# A minibinder against the YcnI family protein of Balneatrix alpica

Target sequence: MGTQHKDAPMFATYLSRSLLFTSLALTAQQSLAHATLEQTKAEAGSYYKAVIRVPHGCEGQATEQVIVTLPTSFQGAKPMPKAGWQLSSQRGPVPAYESHGKTVSEDVISLSWQGGSLPDDWYDEFVFRSKIAANAEGTLWLTVKQICANGEVSWDEIPAEGQDPHSLKRPALGLQIIPAAHHQH

Starting minibinder, 65 residues: PPPSFFDDDFLAYYAYYYMRERRRRLRRRGLLNDDDDAEDEAILSKYRNPDGETLYELYKRFLRQ

The site combines target strands, which carry T69, S88 to P93, I109 to S112 and K145, with loop residues such as T72, V94 and P95. The binder meets it with its N-terminal loop, its first helix and residues around Y47. Structures and outcomes alike are computed rather than measured, with each change in binding taken from how a structure prediction model rates the interface. Every variant is made from, and compared with, the template, meaning the best design so far.

## The first helix and the Q90 to V94 stretch

The first variant changes Y to M at position 18, where the helix 1 tyrosine rests against target P93 and V94. Predicted affinity decreases sharply. The model cannot place this binder reliably, so no new contacts can be read. A flexible methionine probably covers the proline less well than a flat ring.

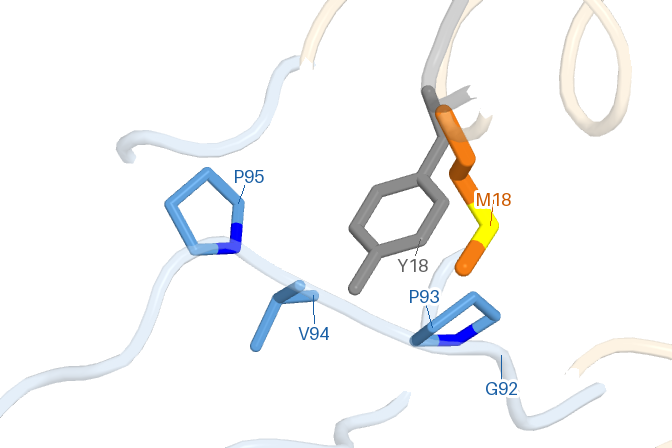
Y to M at position 18, overlaid on the template's pose near target P93, V94 and P95, with the old side chain gray, the new one orange and target residues blue. The close-ups each come from a single predicted structure, whose polar contacts are dashed; the discussion ignores those that don't recur across predictions.

Next comes N to Y at position 49, a loop residue that only grazes target Q90. Computed binding is essentially unchanged, and the template stays. The tyrosine lies against Q90, and in a shifted pose binder F10 gains target T143, V144 and K145, while binder R48 loses its backbone hydrogen bond to Q90. The gains and the loss may cancel.

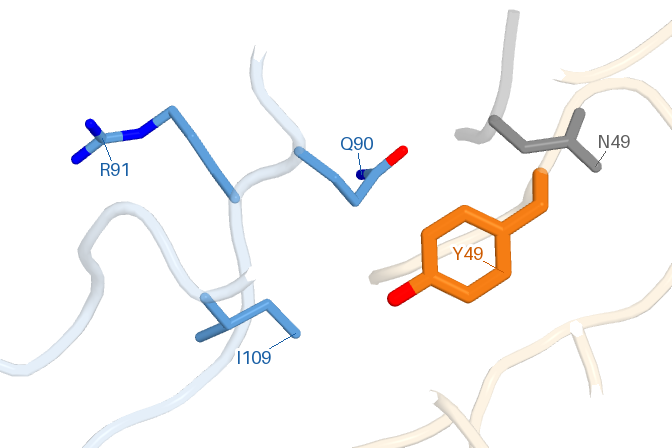
N to Y at position 49, with target Q90, R91 and I109.

Binder Y14 touches target T72, P93 and I109 and hydrogen-bonds to the P93 backbone. Changing Y to M at position 14 is predicted to impair binding severely. No dependable pose emerges. Methionine has neither the ring nor the hydroxyl, so it likely gives up both the fit and the polar anchor.

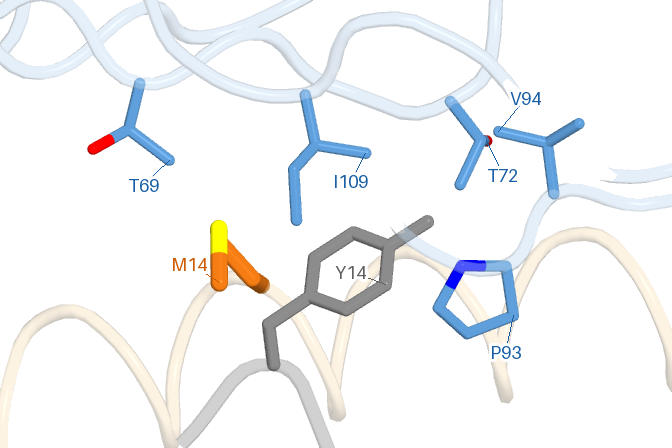
Y to M at position 14, with target T72, P93 and I109.

One variant pairs F to V at position 6 with L to Q at position 11. Binder F6 spreads over target S88 to Q90 and S110 to S112, and L11 touches Q90. Predicted affinity stays about level, and neither edit is kept. The pose moves, V6 reaches only Q90 and S110, and Q11 hydrogen-bonds to Q90. That bond may offset the smaller footprint, though the edits cannot be judged separately.

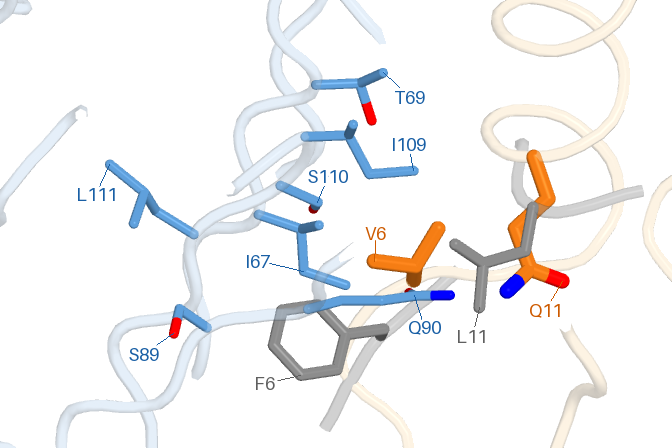
F to V at position 6 and L to Q at position 11, with target Q90, I109 and S110.

The edit Y to E at position 18 puts an acid where the ring meets target P93 and V94. By the model, this variant is far less likely to bind. Its placement is uncertain. Charge is a poor match for these nonpolar residues, but uncharged methionine also fares badly, so the missing ring is the likelier common cause.

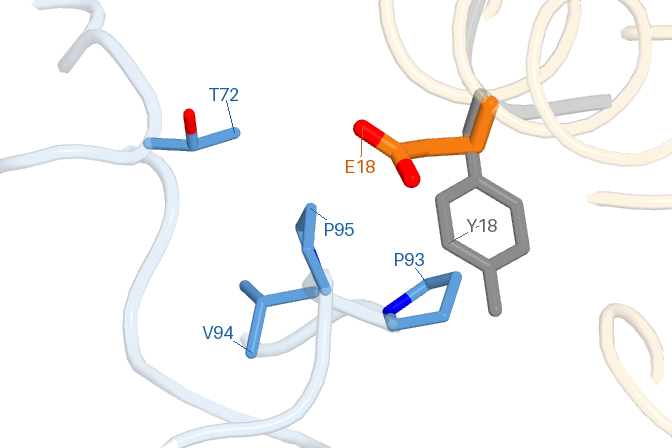
Y to E at position 18, overlaid on the template's pose near target P93, V94 and P95.

## The N-terminal loop and the length of helix 1

In the N-terminal loop, S to P at position 4 replaces a serine that just brushes target Q65. The edit is predicted to improve binding, and this variant becomes the template. P4 itself only skims target Q90, but the pose adjusts: binder F6 gains target I67, F10 gains T143 and V144, and R48 loses its backbone bond to Q90. Proline restricts the backbone, so it may help by steadying the loop that presents F6.

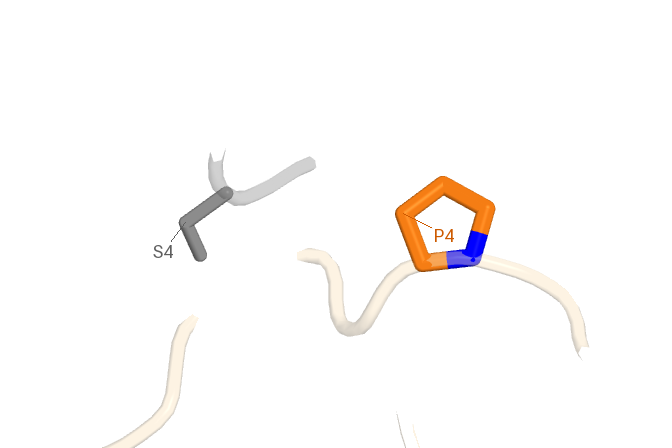
S to P at position 4, with the old binder laid onto the new pose and no target residue close enough to draw.

Binder A15 has no consistent contact with the target. With A to M at position 15, computed binding goes down steeply. M15 makes no lasting contact either, yet the pose shifts, parting binder F6 from target I67 and F10 from T143 and V144. The longer side chain may disturb the binder's own packing.

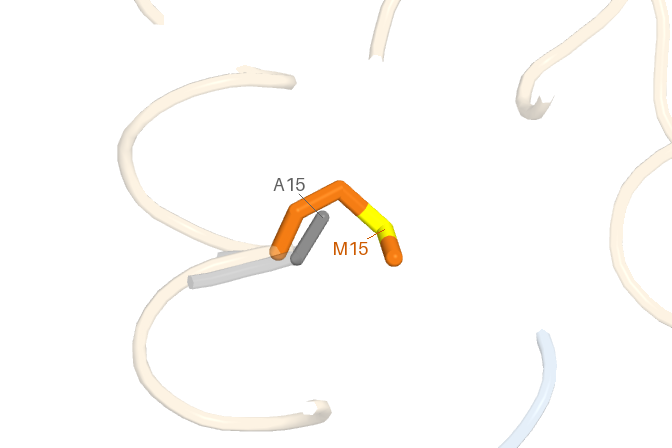
A to M at position 15, with no target residue close enough to draw.

Further along the helix, R to F at position 25 replaces an arginine that lies against target P95 and hydrogen-bonds to the A96 backbone. Predicted affinity decreases. F25 finds no stable partner, and binder L11, Y14 and Y47 also lose contacts. Arginine's reach and hydrogen-bonding tip probably help secure this part of the helix.

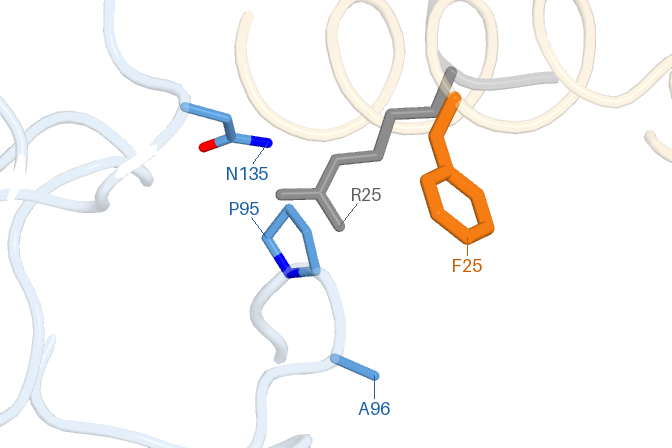
R to F at position 25, with target P95, A96 and N135.

Another variant combines F to Y at position 10 with Y to F at position 47. Binder F10 contacts target T69, T143 to K145, S154 and D156, while Y47 covers R91 to P93 and hydrogen-bonds to E106. Computed binding holds roughly steady, and the template is retained. In a shifted pose, Y10 keeps T69 and bonds to the target L70 backbone but leaves its other partners. F47 keeps its packing without the E106 bond, which therefore seems dispensable in this pairing.

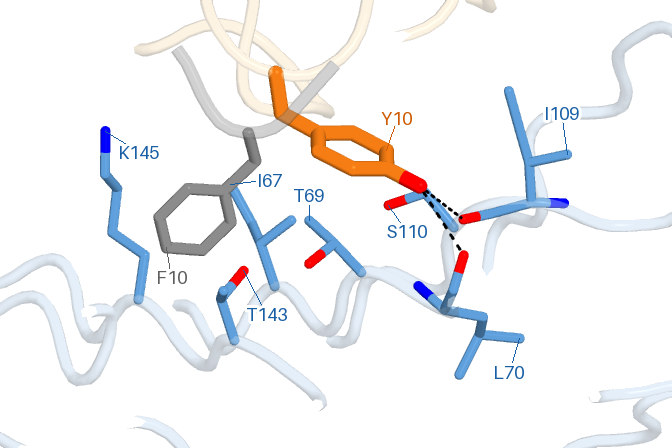
F to Y at position 10, with target T69, L70, T143 and K145.

R to A at position 24 comes together with R to K at position 25. Binder R24 has no regular target partner, whereas R25 holds P95 and the A96 backbone. The model finds the pair less likely to bind. Neither new residue stays in touch with the target, and binder F6 loses part of its footprint. Positive charge alone apparently does not preserve the position 25 contacts, although A24 may share in the decline.

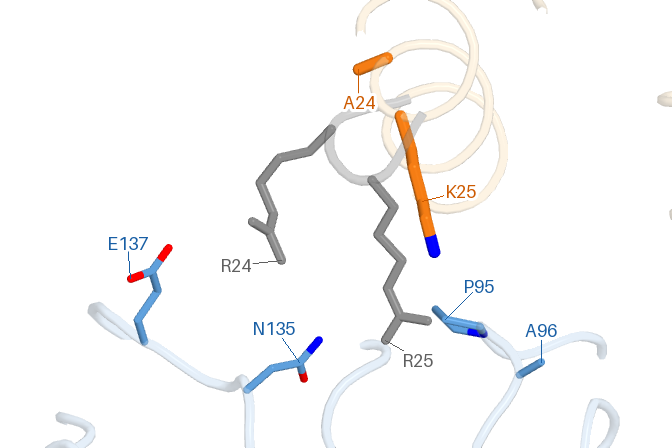
R to A at position 24 and R to K at position 25, with target P95, A96 and N135.

The next edits are L to F at position 11 and Y to Q at position 18. In the template, L11 touches target Q90 and I109, and Y18 spans P93 to P95. Together they are predicted to impair binding greatly. The model settles on no trustworthy arrangement. Losing the position 18 ring could be enough, given the earlier variants, so the effect of F11 is unknown.

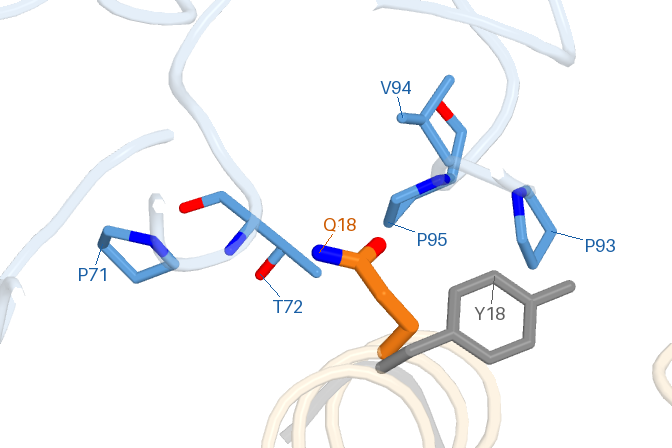
Y to Q at position 18, overlaid on the template's pose near target P93, V94 and P95.

## Around target T143, T72 and P93

F to H at position 10 is paired with Y to I at position 17. Binder F10 sits among target T69, T143 to K145, S154 and D156, and Y17 has only a glancing contact with T72. Predicted affinity increases, and both edits enter the template. H10 keeps most of the packing and hydrogen-bonds to T143 and D156, while I17 settles against target P71 and T72. A polar ring plausibly suits the polar patch, and a branched hydrocarbon the proline and threonine, but neither edit can be credited alone.

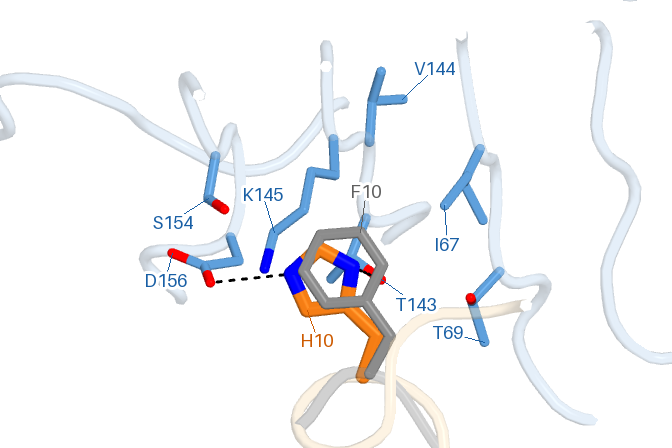
F to H at position 10, with target T69, T143, K145 and D156.

Binder Y13 leans on target I158. After the edit Y to T at position 13, computed binding drops a long way. T13 makes only faint contact with target T143, and the pose changes, with binder F6 leaving S88 and S89. Threonine is probably too short to reach I158 and brace the helix.

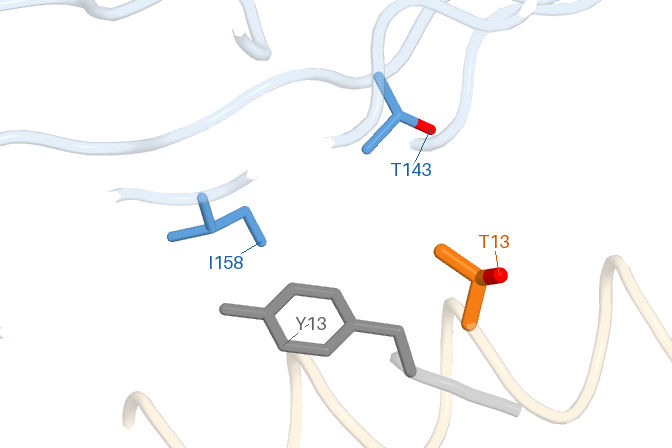
Y to T at position 13, with target T143 and I158.

In helix 3, L to Y at position 55 enlarges a residue that touches target P93. This variant is much less likely to bind, by the model. Y55 still meets P93, but binder H10 loses its packing and hydrogen bond with target T143, and D7 loses packing with K145. Other contacts are gained, so the contacts do not fully explain the size of the drop. The bulkier ring may crowd the binder's helices.

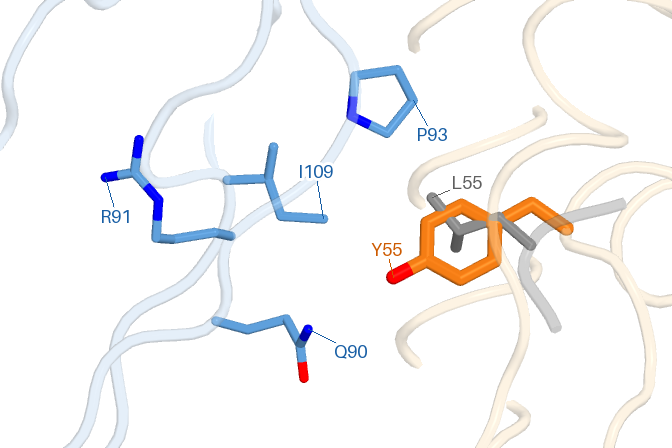
L to Y at position 55, with target Q90, R91, P93 and I109.

The edit E to I at position 21 replaces an acid lying against target P95. Computed binding goes up, and I21 is carried into the template. The isoleucine touches both T72 and P95. Binder F6 also regains target I67 and forms a backbone hydrogen bond to Q90, though some contacts elsewhere lapse. A nonpolar side chain likely suits the proline ring and threonine methyl better than a carboxylate does.

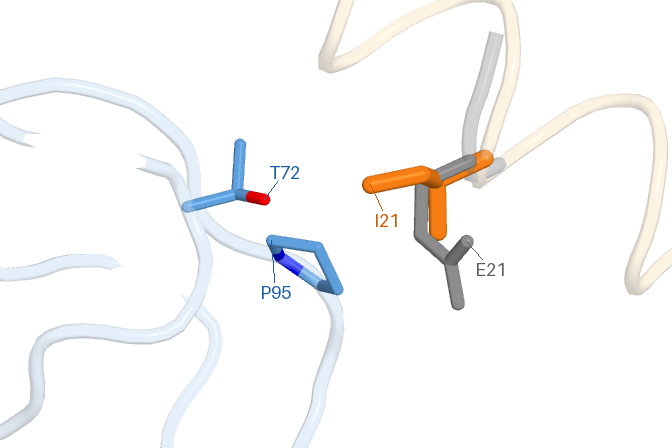
E to I at position 21, with target T72 and P95.

Y to I at position 14 replaces a tyrosine that now contacts target T69, L70, T72 and I109 and still bonds to the P93 backbone. Predicted affinity falls heavily. The model offers no credible placement. As with methionine, hydrophobicity alone seems insufficient without tyrosine's ring and hydroxyl.

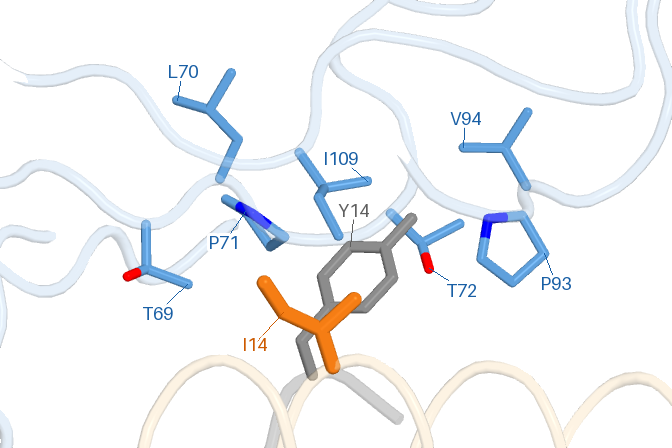
Y to I at position 14, with target T69, T72, P93 and I109.

Binder L11 rests against target I109. The edit L to P at position 11 is predicted to impair binding drastically, and it is not kept. The binder's position on the target is left unresolved. Glutamine was tolerated here alongside V6, so the likely problem is proline's backbone, which lacks an amide hydrogen and can distort the helix.

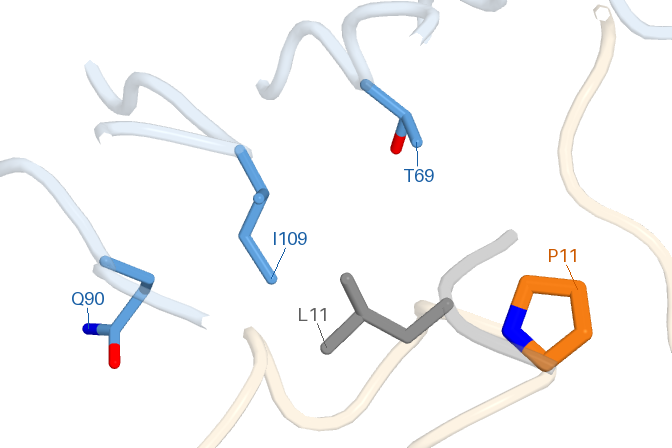
L to P at position 11, with target T69, Q90 and I109.

## What the target wants from a binder

The best design carries S to P at position 4, F to H at position 10, Y to I at position 17 and E to I at position 21. Its predicted binding is far better than that of the starting design, and the model is confident of its interface.

Final sequence: PPPPFFDDDHLAYYAYIYMRIRRRRLRRRGLLNDDDDAEDEAILSKYRNPDGETLYELYKRFLRQ

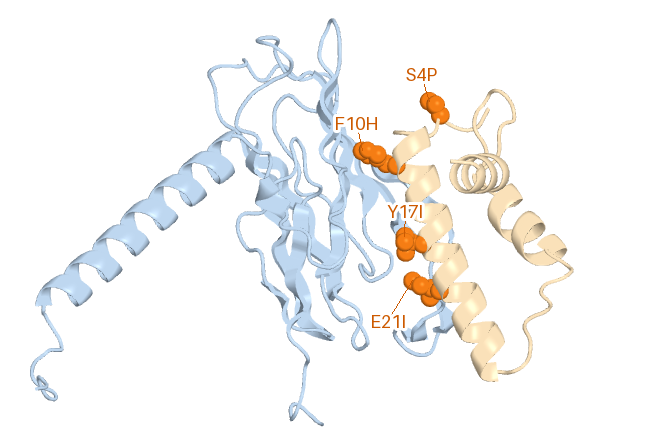
The whole final complex, with the target pale blue, the binder pale orange and side chains that differ from the start as orange spheres.

The predictions favor a first helix that presents tyrosines at binder positions 13, 14 and 18. Y14 lies among target T69, T72 and I109 and bonds to the P93 backbone, Y18 covers P93 to P95, and Y13 reaches I158. Nearby, they favor branched nonpolar residues at positions 17 and 21, facing target P71, T72 and P95, and arginine at position 25 for the A96 backbone. Histidine at position 10 suits target T143 and D156, though its predicted benefit is seen only together with I17.

In the binder's loops, proline is favored at position 4. F6 covers the target strands, D7 forms a salt bridge with K145, and Y47 lies over R91 to P93. Positions 6, 47 and 49 show some latitude, the first two only in paired edits.

The predictions argue against non-aromatic residues at positions 13, 14 and 18, against giving up R25, and against proline at position 11. They also disfavor extra bulk at positions 15 and 55, where the small alanine and the leucine fare much better than their larger replacements.